# A nanobody against an anti-sigma factor antagonist

The target was an anti-sigma factor antagonist from Thermodesulfobacteriota: MDITCTLSNNRALVGLSGRMDAVTAPAFEQHCESLITQGTTAVIADMSGLEYISSAGLRSILSSAKKLRTAGGNLSFCGMTGMVDEVFRVSGFFKMFRVFATKDEALAE

The starting nanobody, numbered sequentially along its chain, was: EVQLVESGGGLVQAGGSLRLFCAASGFTLENNMVAWLRQAPGKRREWVALILDESTILYADSVKDRFTISRDNAKNTVSLQMNSLKPEDTAIYFCARFREKVGVLWGQGTQVTVSS

Folding the sequences together gives this model.
């Protein structure tokens, strides 16, 4: 899984590509922890490059969202398609998180 | 051939209980994410409950403290115990399982009707 990051106005746009599974999900958690340490607590995860997410990936999202919320921020999502969109639907994550169609919409907030 | 099959639906009086089952064939449910969703007449399908593992279980606010999701690995099933049923719980109930590389596998649904 490749992670990119763009910082702007106290927000991080974190691009994810490839697979988010038990092997790769810790890298996302570590990246969110690093952002918190740097003082950035509003995170937008751009899921447009993510082809797959496992239950370990979903647990890592829940853990990271809790840490960001505890730090006074939040975790939101954009660009979901295919299997990842369906997994978010059936898991109830659309009820728990703000999800935007595009990164431009997410950044406009 | 892989399938999910829901069962246990039926007609029940308000305040009563039902237990739904989600049975898998052709694969094991152990360590798999399983969700329950429901669709009331004229409504969109809504999320009800999720079991990620034994320690990560989530419920929709509308069913919290009344419904319990659980896993039986020996029977290869996930169940939904529904207590204190209300007419608003009337719906077709579906189980869904996340499958690696294929996406979400759905069951056919089982009807639950709660009369006042």
């Amino acid at each position: 899984m490749d992670i990119t990051c763009t910082l702007s106005n106290n927000r991080a746009l974190v691009g994810l590509s490839g697979r988010m599974d038990a092997v790769t999900a810790p890298a996302f958690e570590q990246h969110c922890e690093s952002l918190i340490t740097q003082g950035t607590t509003a995170v937008i995860a751009d899921m447009s490059g993510l082809e797959y997410i496992s239950s370990a990936g979903l647990r890592s999202i829940l853990s990271s969202a809790k840490k960001l919320r505890t730090a006074g921020g939040n975790l939101s999502f954009c660009g979901m398609t295919g299997m990842v969109d369906e997994v978010f639907r059936v898991s109830g994550f659309f009820k728990m998180f703000r999800v935007f169609a595009t990164k431009d919409e997410a950044l406009a907030e | 051939e892989v399938q999910l099959v829901e069962s246990g639906g039926g007609l029940v009086q308000a305040g009563g209980s039902l237990r739904l089952f989600c049975a898998a064939s052709g694969f094991t449910l152990e360590n798999n994410m399983v969700a329950w969703l429901r669709q009331a007449p004229g409504k969109r399908r809504e999320w009800v409950a999720l079991i990620l593992d034994e320690s990560t279980i989530l419920y929709a606010d509308s069913v919290k403290d009344r419904f319990t999701i659980s896993r039986d690995n020996a029977k290869n099933t996930v169940s939904l115990q529904m207590n204190s049923l209300k007419p608003e719980d009337t719906a077709i109930y579906f189980c869904a399982r996340f499958r690696e590389k294929v996406g979400v596998l759905w069951g056919q649904g089982t009807q639950v009707t709660v009369s006042s």

Every structure and outcome here was computed rather than measured, with each mutation's effect inferred from a predicted complex.

## CDR2 and the target helix around R59

In the T56K mutant, the binder's predicted hold on the target was essentially unchanged. Its T56, in CDR2, had only grazed target R59 and L62. The longer lysine lay against L62, but binder F98 lost touch with target Y52. The starting design remained the baseline.

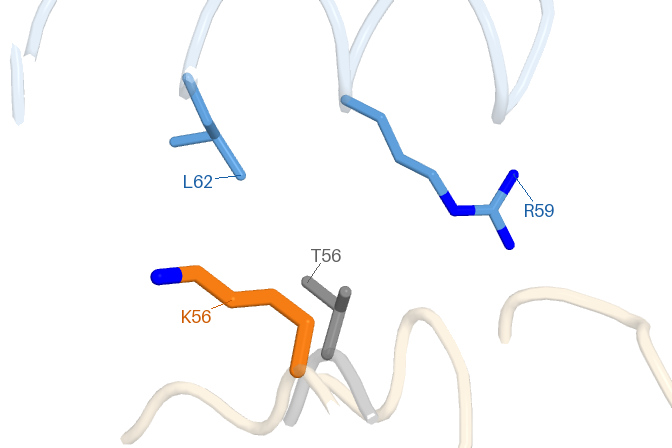
T56K beside target R59 and L62, with the old side chain in gray, the new one in orange and target residues in blue. Dashes in these pictures mark polar contacts in a single prediction; the text counts only contacts that most of the models share.

If tested, L50Q with L52V should come out far behind the baseline. These CDR2 leucines had covered target S91 and the stretch of S55, L58 and R59, respectively, and the mutant could not be placed reliably. Making one polar and shortening the other probably removed useful nonpolar surface.

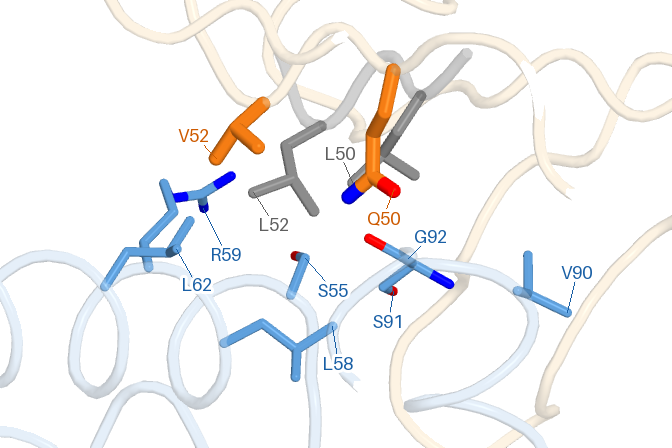
L50Q and L52V near target L58, R59 and S91.

L52W with L58S appeared to impair predicted binding severely, again leaving the complex uncertain. Tryptophan may have crowded the target helix, while serine offered little to target M96, which the binder's L58 had touched. Either could have been responsible.

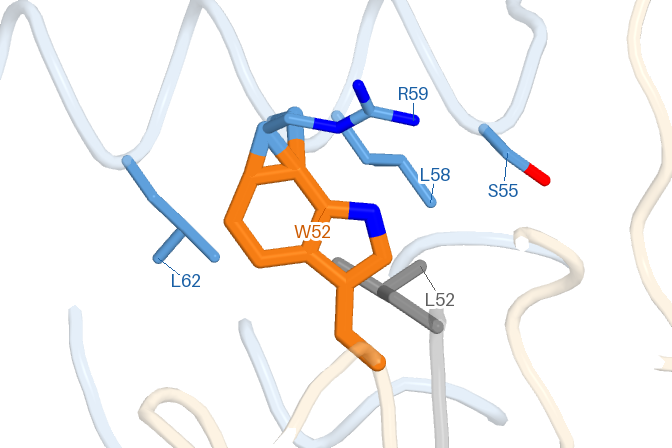
L52W facing target S55, L58, R59 and L62.

In the presence of L58M, K101Y and V104I, modelled binding appeared unaffected. Binder M58 kept target M96 and reached L62. In CDR3, Y101 lay against target R19 and Y52 and hydrogen-bonded to R19, while I104 retained valine's partners, E86 and V90. The added contacts brought no clear benefit, and the baseline stayed.

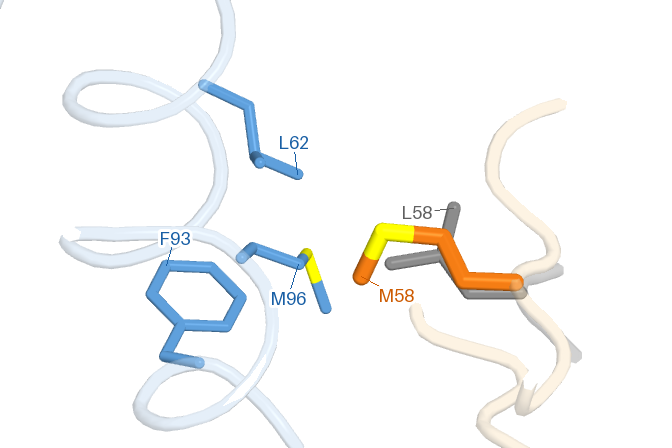
L58M among target L62, F93 and M96.

With L52E, L58V and A96S, the binder's computed hold was much weaker, and no trustworthy arrangement emerged. Binder A96 had only skimmed target V90. Glutamate at 52 might have paired with target R59, but it also put a charge where leucine had covered target L58, a plausible cost.

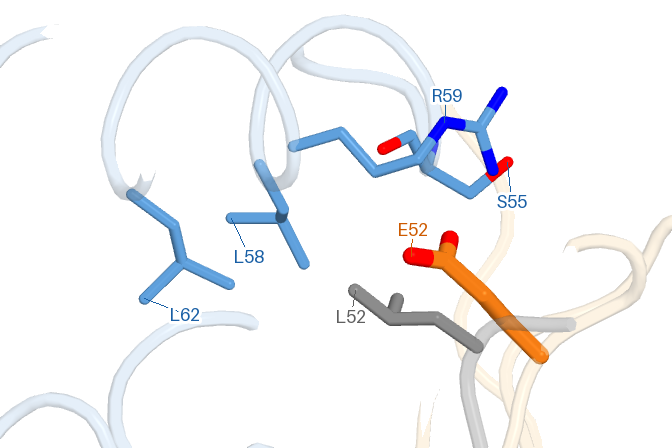
L52E, laid onto the earlier design's pose, beside target S55, L58, R59 and L62.

## CDR3 and the surface around target V87 and V90

L58E with F98L was predicted to come out ahead, and became the new baseline. Binder E58 still rested against target M96. In CDR3, F98 had spread across target Y52, I53, S54, M83 and V87, whereas leucine kept just S54 and V87. Binder M33 gained a backbone hydrogen bond to target S55, and framework W47 reached M96. A smaller residue at 98 may have let the binder settle differently, though neither mutation was tried alone.

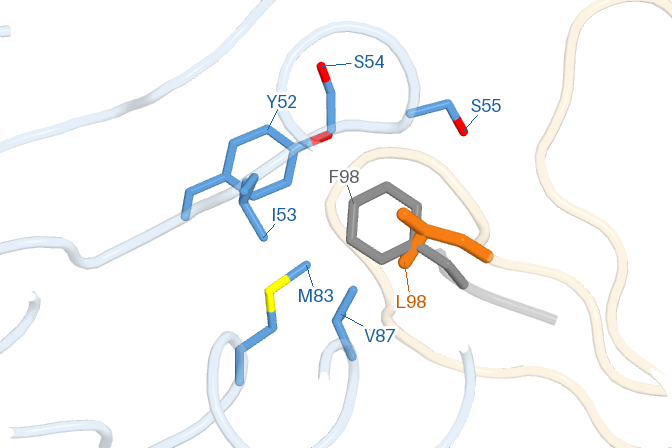
F98L among target Y52, I53, S54, M83 and V87.

L50I with T56L appeared to damage predicted binding badly. Binder I50 still met target S91 and L56 leaned on R59, but binder M33 lost contact with S91. Isoleucine branches close to the backbone and may have fitted poorly, although the contacts hardly explained so large a drop.

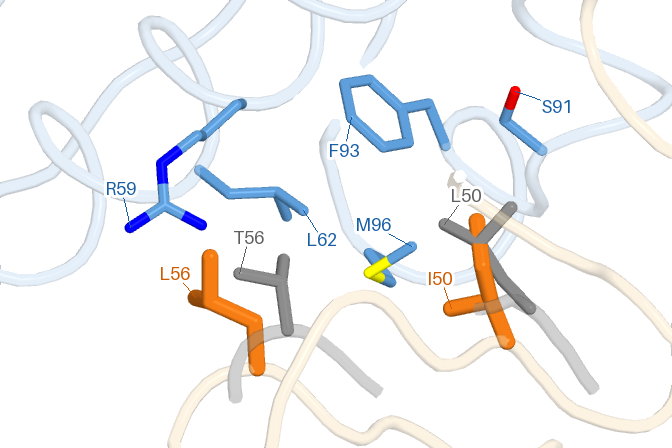
L50I and T56L near target R59, L62 and S91.

In the presence of N32E, T56S and L98F, computed binding appeared diminished. CDR1 residue 32 lost its faint touch on target S55, and binder S56 only brushed R59. The restored phenylalanine met target V87 and V90 in place of S54 and V87. The decline, despite a salt bridge from binder E100 to target R19, was consistent with a preference for leucine at 98.

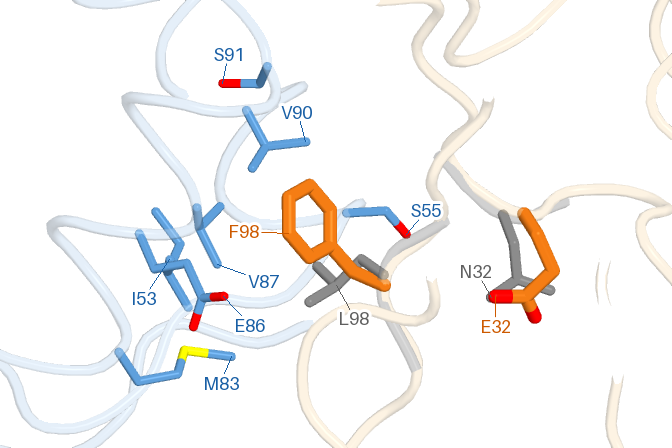
L98F and N32E near target S55, V87 and V90.

In the L52F and T56S mutant, the predicted hold was weaker. Binder F52 kept target L58 and R59 and added S55 and L62, while S56 lost threonine's slight contact with L62. The ring touched more of the helix, but may have matched its shape less well.

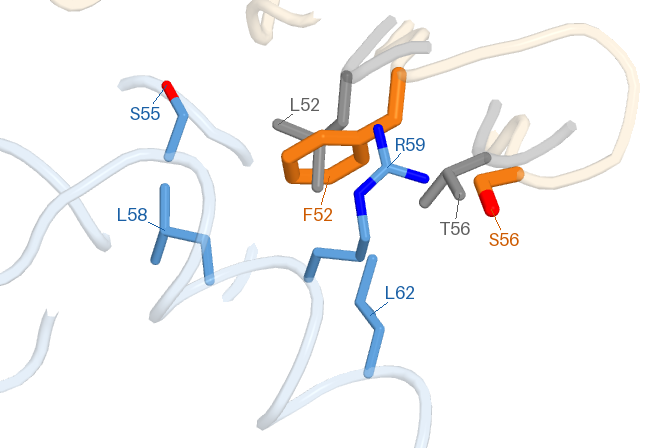
L52F and T56S along target S55, L58, R59 and L62.

A35V alone would be expected to fall far behind the baseline. This CDR1 alanine had sat against target V90, yet the larger valine scarcely reached V90 or S91. Binder M33 lost its hydrogen bond to target S55, and binder L52 left target L58. The extra bulk seemingly pushed the surfaces out of register.

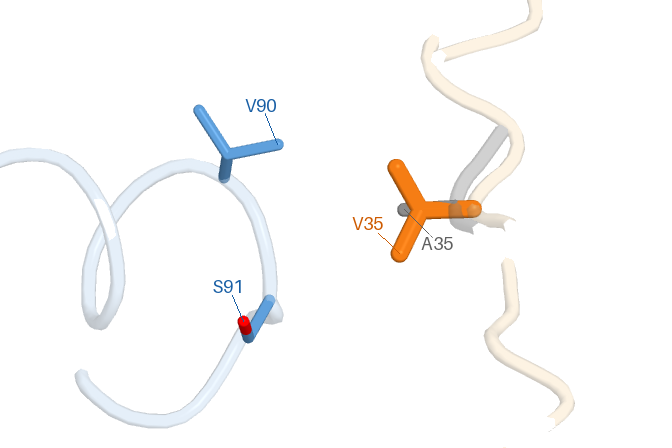
A35V opposite target V90 and S91.

L98N with V104G appeared to reduce modelled binding. Binder N98 kept target V87 and hydrogen-bonded to the backbone of I53, but G104 gave up V90 and nearly lost E86. One polar bond apparently could not repay the loss of nonpolar surface.

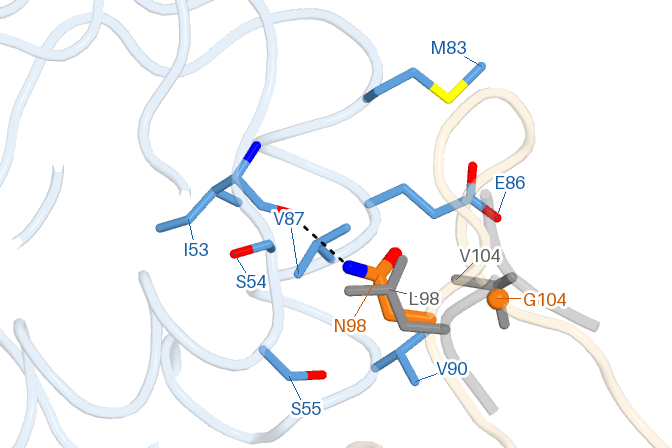
L98N and V104G near target I53, E86, V87 and V90.

## The loops facing target Y52 and S55

With N31G and K101Y present, predicted binding appeared unaffected, and the baseline stood. CDR1 residue 31 remained on the fringe near target S55. Binder Y101 lay against target R19 and made a backbone hydrogen bond to Y52, but once more a tyrosine here brought no evident gain.

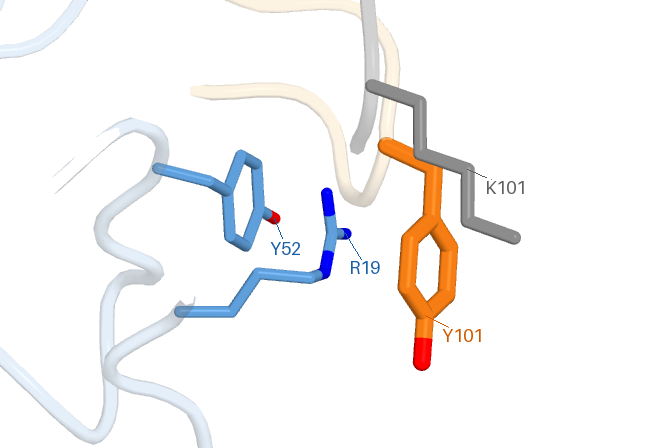
K101Y beside target R19 and Y52.

In the N32G mutant, the computed hold was stronger, making it the new baseline. Like asparagine, the glycine merely skimmed target S55, but across the interface binder K101 gained a backbone hydrogen bond to target Y52. Glycine permits backbone angles that other residues resist, so the benefit may have come through the loop's shape.

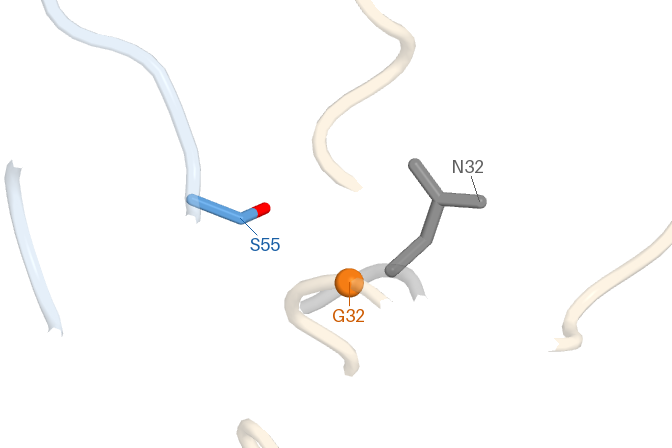
N32G next to target S55.

If tested, L50N with D53N should trail the baseline. Binder N50 traded nonpolar contact with target S91 for a hydrogen bond to its backbone. Neutral N53 still touched target R59 but could not form aspartate's salt bridge, and binder M33 shifted from target L58 to S91. Either mutation could have caused the decline.

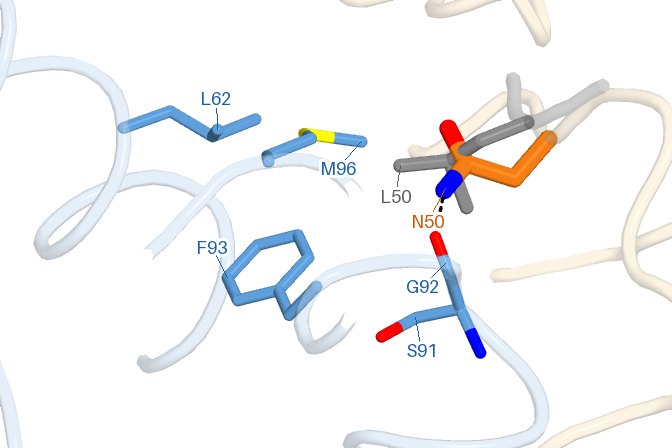
L50N near target S91, G92 and F93.

G32N, D53E and V104A together appeared to impair predicted binding. Binder N32 made no lasting contact, E53 failed to keep the salt bridge with target R59 despite its charge, and A104 drew back from E86 and V90. Framework L37 also lost target V90, so thinner coverage of that valine probably contributed.

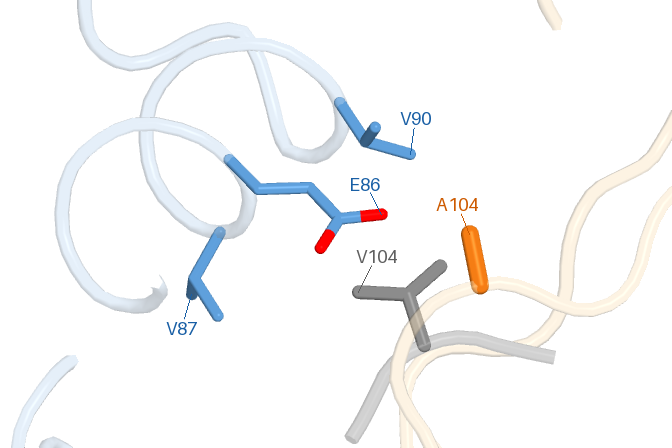
V104A opposite target E86, V87 and V90.

In the presence of T56M, K101D and V104I, modelled binding appeared enhanced, and all three entered the baseline. Binder M56 stretched across target R59, L62 and S63, which threonine had at most grazed. D101 replaced a positive charge with a negative one and formed a salt bridge with target R19, while I104 added V87 to E86 and V90. The credit could not be divided, but the gain came even though binder D53 lost its salt bridge with R59.

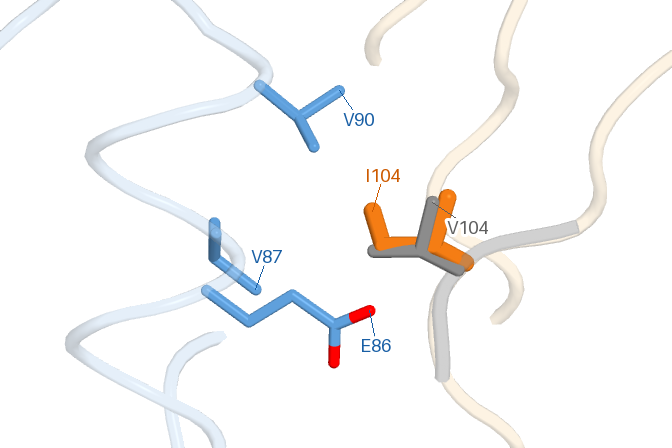
V104I against target E86, V87 and V90.

## The surface from target I53 to F93

With M33S, L50Y and I104M, the predicted hold was much weaker. Binder S33 preserved the backbone hydrogen bond to target S55 but lost target L58, as did binder L52. Binder Y50 reached F93 as well as S91, and M104 kept isoleucine's partners. Uncovering target L58 was a likely cost, perhaps compounded by the bulky tyrosine.

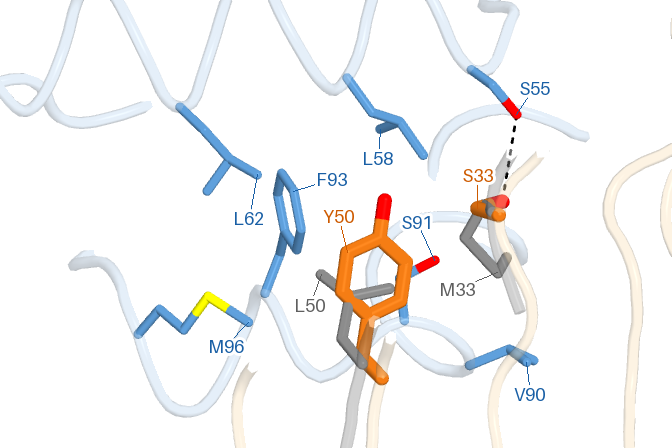
L50Y and M33S near target S55, L58, S91 and F93.

E100L by itself was predicted to finish far behind the baseline. The CDR3 glutamate had hydrogen-bonded to target Y52, whereas leucine nestled among Y52, I53, M83 and V87. Binder L98 moved from target S54 and V87 to V90 and S91, and binder M33 lost its bond to S55. The new leucine seemed to displace its neighbor and disturb the wider fit.

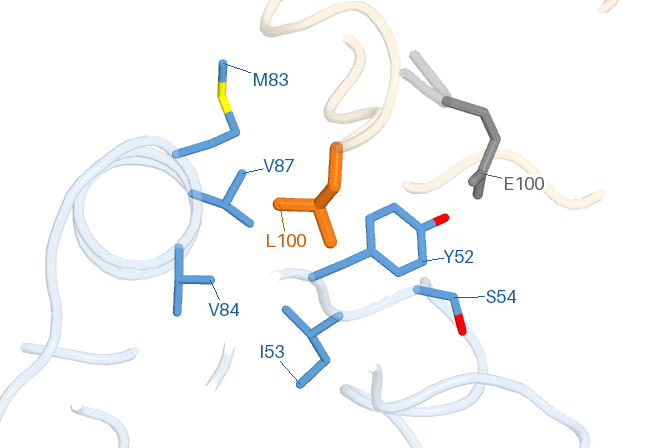
E100L near target Y52, I53, M83 and V87, with the old binder laid onto the new pose.

L52N with L98V appeared to impair computed binding greatly. Binder N52 no longer held target L58, R59 or L62, and the shorter V98 kept V87 but lost S54. Binder M33 lost its bond to target S55, and binder D101 its links to R19 and Y52, suggesting that the leucines had helped position the loops.

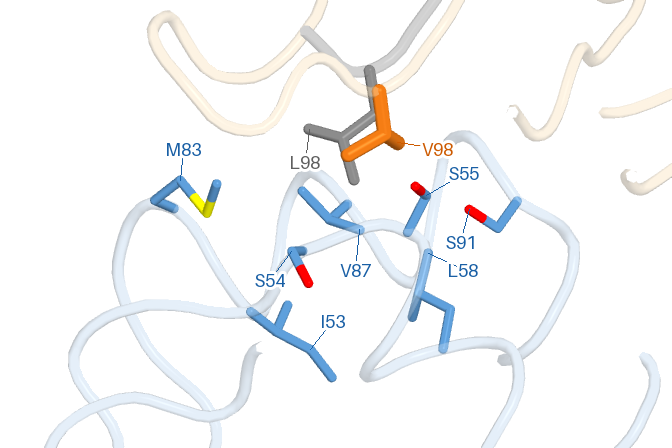
L98V near target S54 and V87.

## What this target wants

The best design carried N32G, T56M, L58E, F98L, K101D and V104I. Its complex was modelled with confidence, and it was predicted to bind far better than the starting nanobody.

Its sequence was: EVQLVESGGGLVQAGGSLRLFCAASGFTLENGMVAWLRQAPGKRREWVALILDESMIEYADSVKDRFTISRDNAKNTVSLQMNSLKPEDTAIYFCARLREDVGILWGQGTQVTVSS

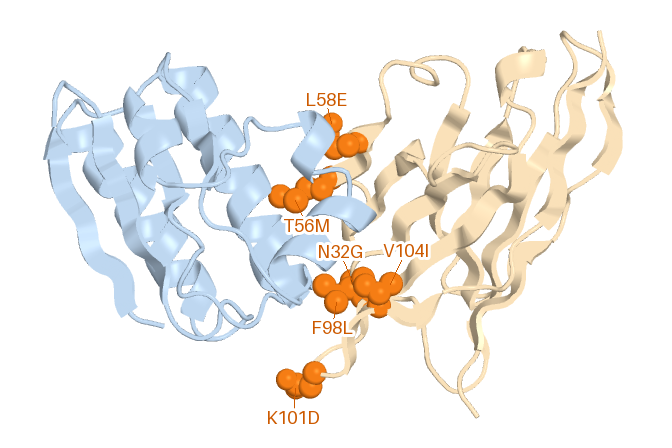
The final complex, with the target in pale blue, the binder in pale orange and side chains that differ from the start as orange spheres.

The predictions favored a close-fitting, largely nonpolar face. Target V90 was enclosed by binder A35, L37, I104 and W106, while binder W47 and L50 covered S91, with W47 extending to G92, K95 and M96. Along the other helix, binder M33, L52 and M56 covered target L58, R59, L62 and S63. Leucine was the preferred residue at binder positions 50, 52 and 98, the last against target S54 and V87, although the alternatives always came with other mutations.

Beside this core, the predictions favored glutamate at binder 100 to hydrogen-bond with target Y52, and glycine at 32. Aspartate at 101, paired with target R19, and glutamate at 58, against M96, were each part of a favorable combination.

The clearest things to avoid were added bulk at binder 35 and leucine in place of the glutamate at 100. Shrinking 104 or making 50 or 52 polar also accompanied predicted losses. Extra contacts alone were a poor guide, and the most damaging mutations often disrupted contacts made by other residues.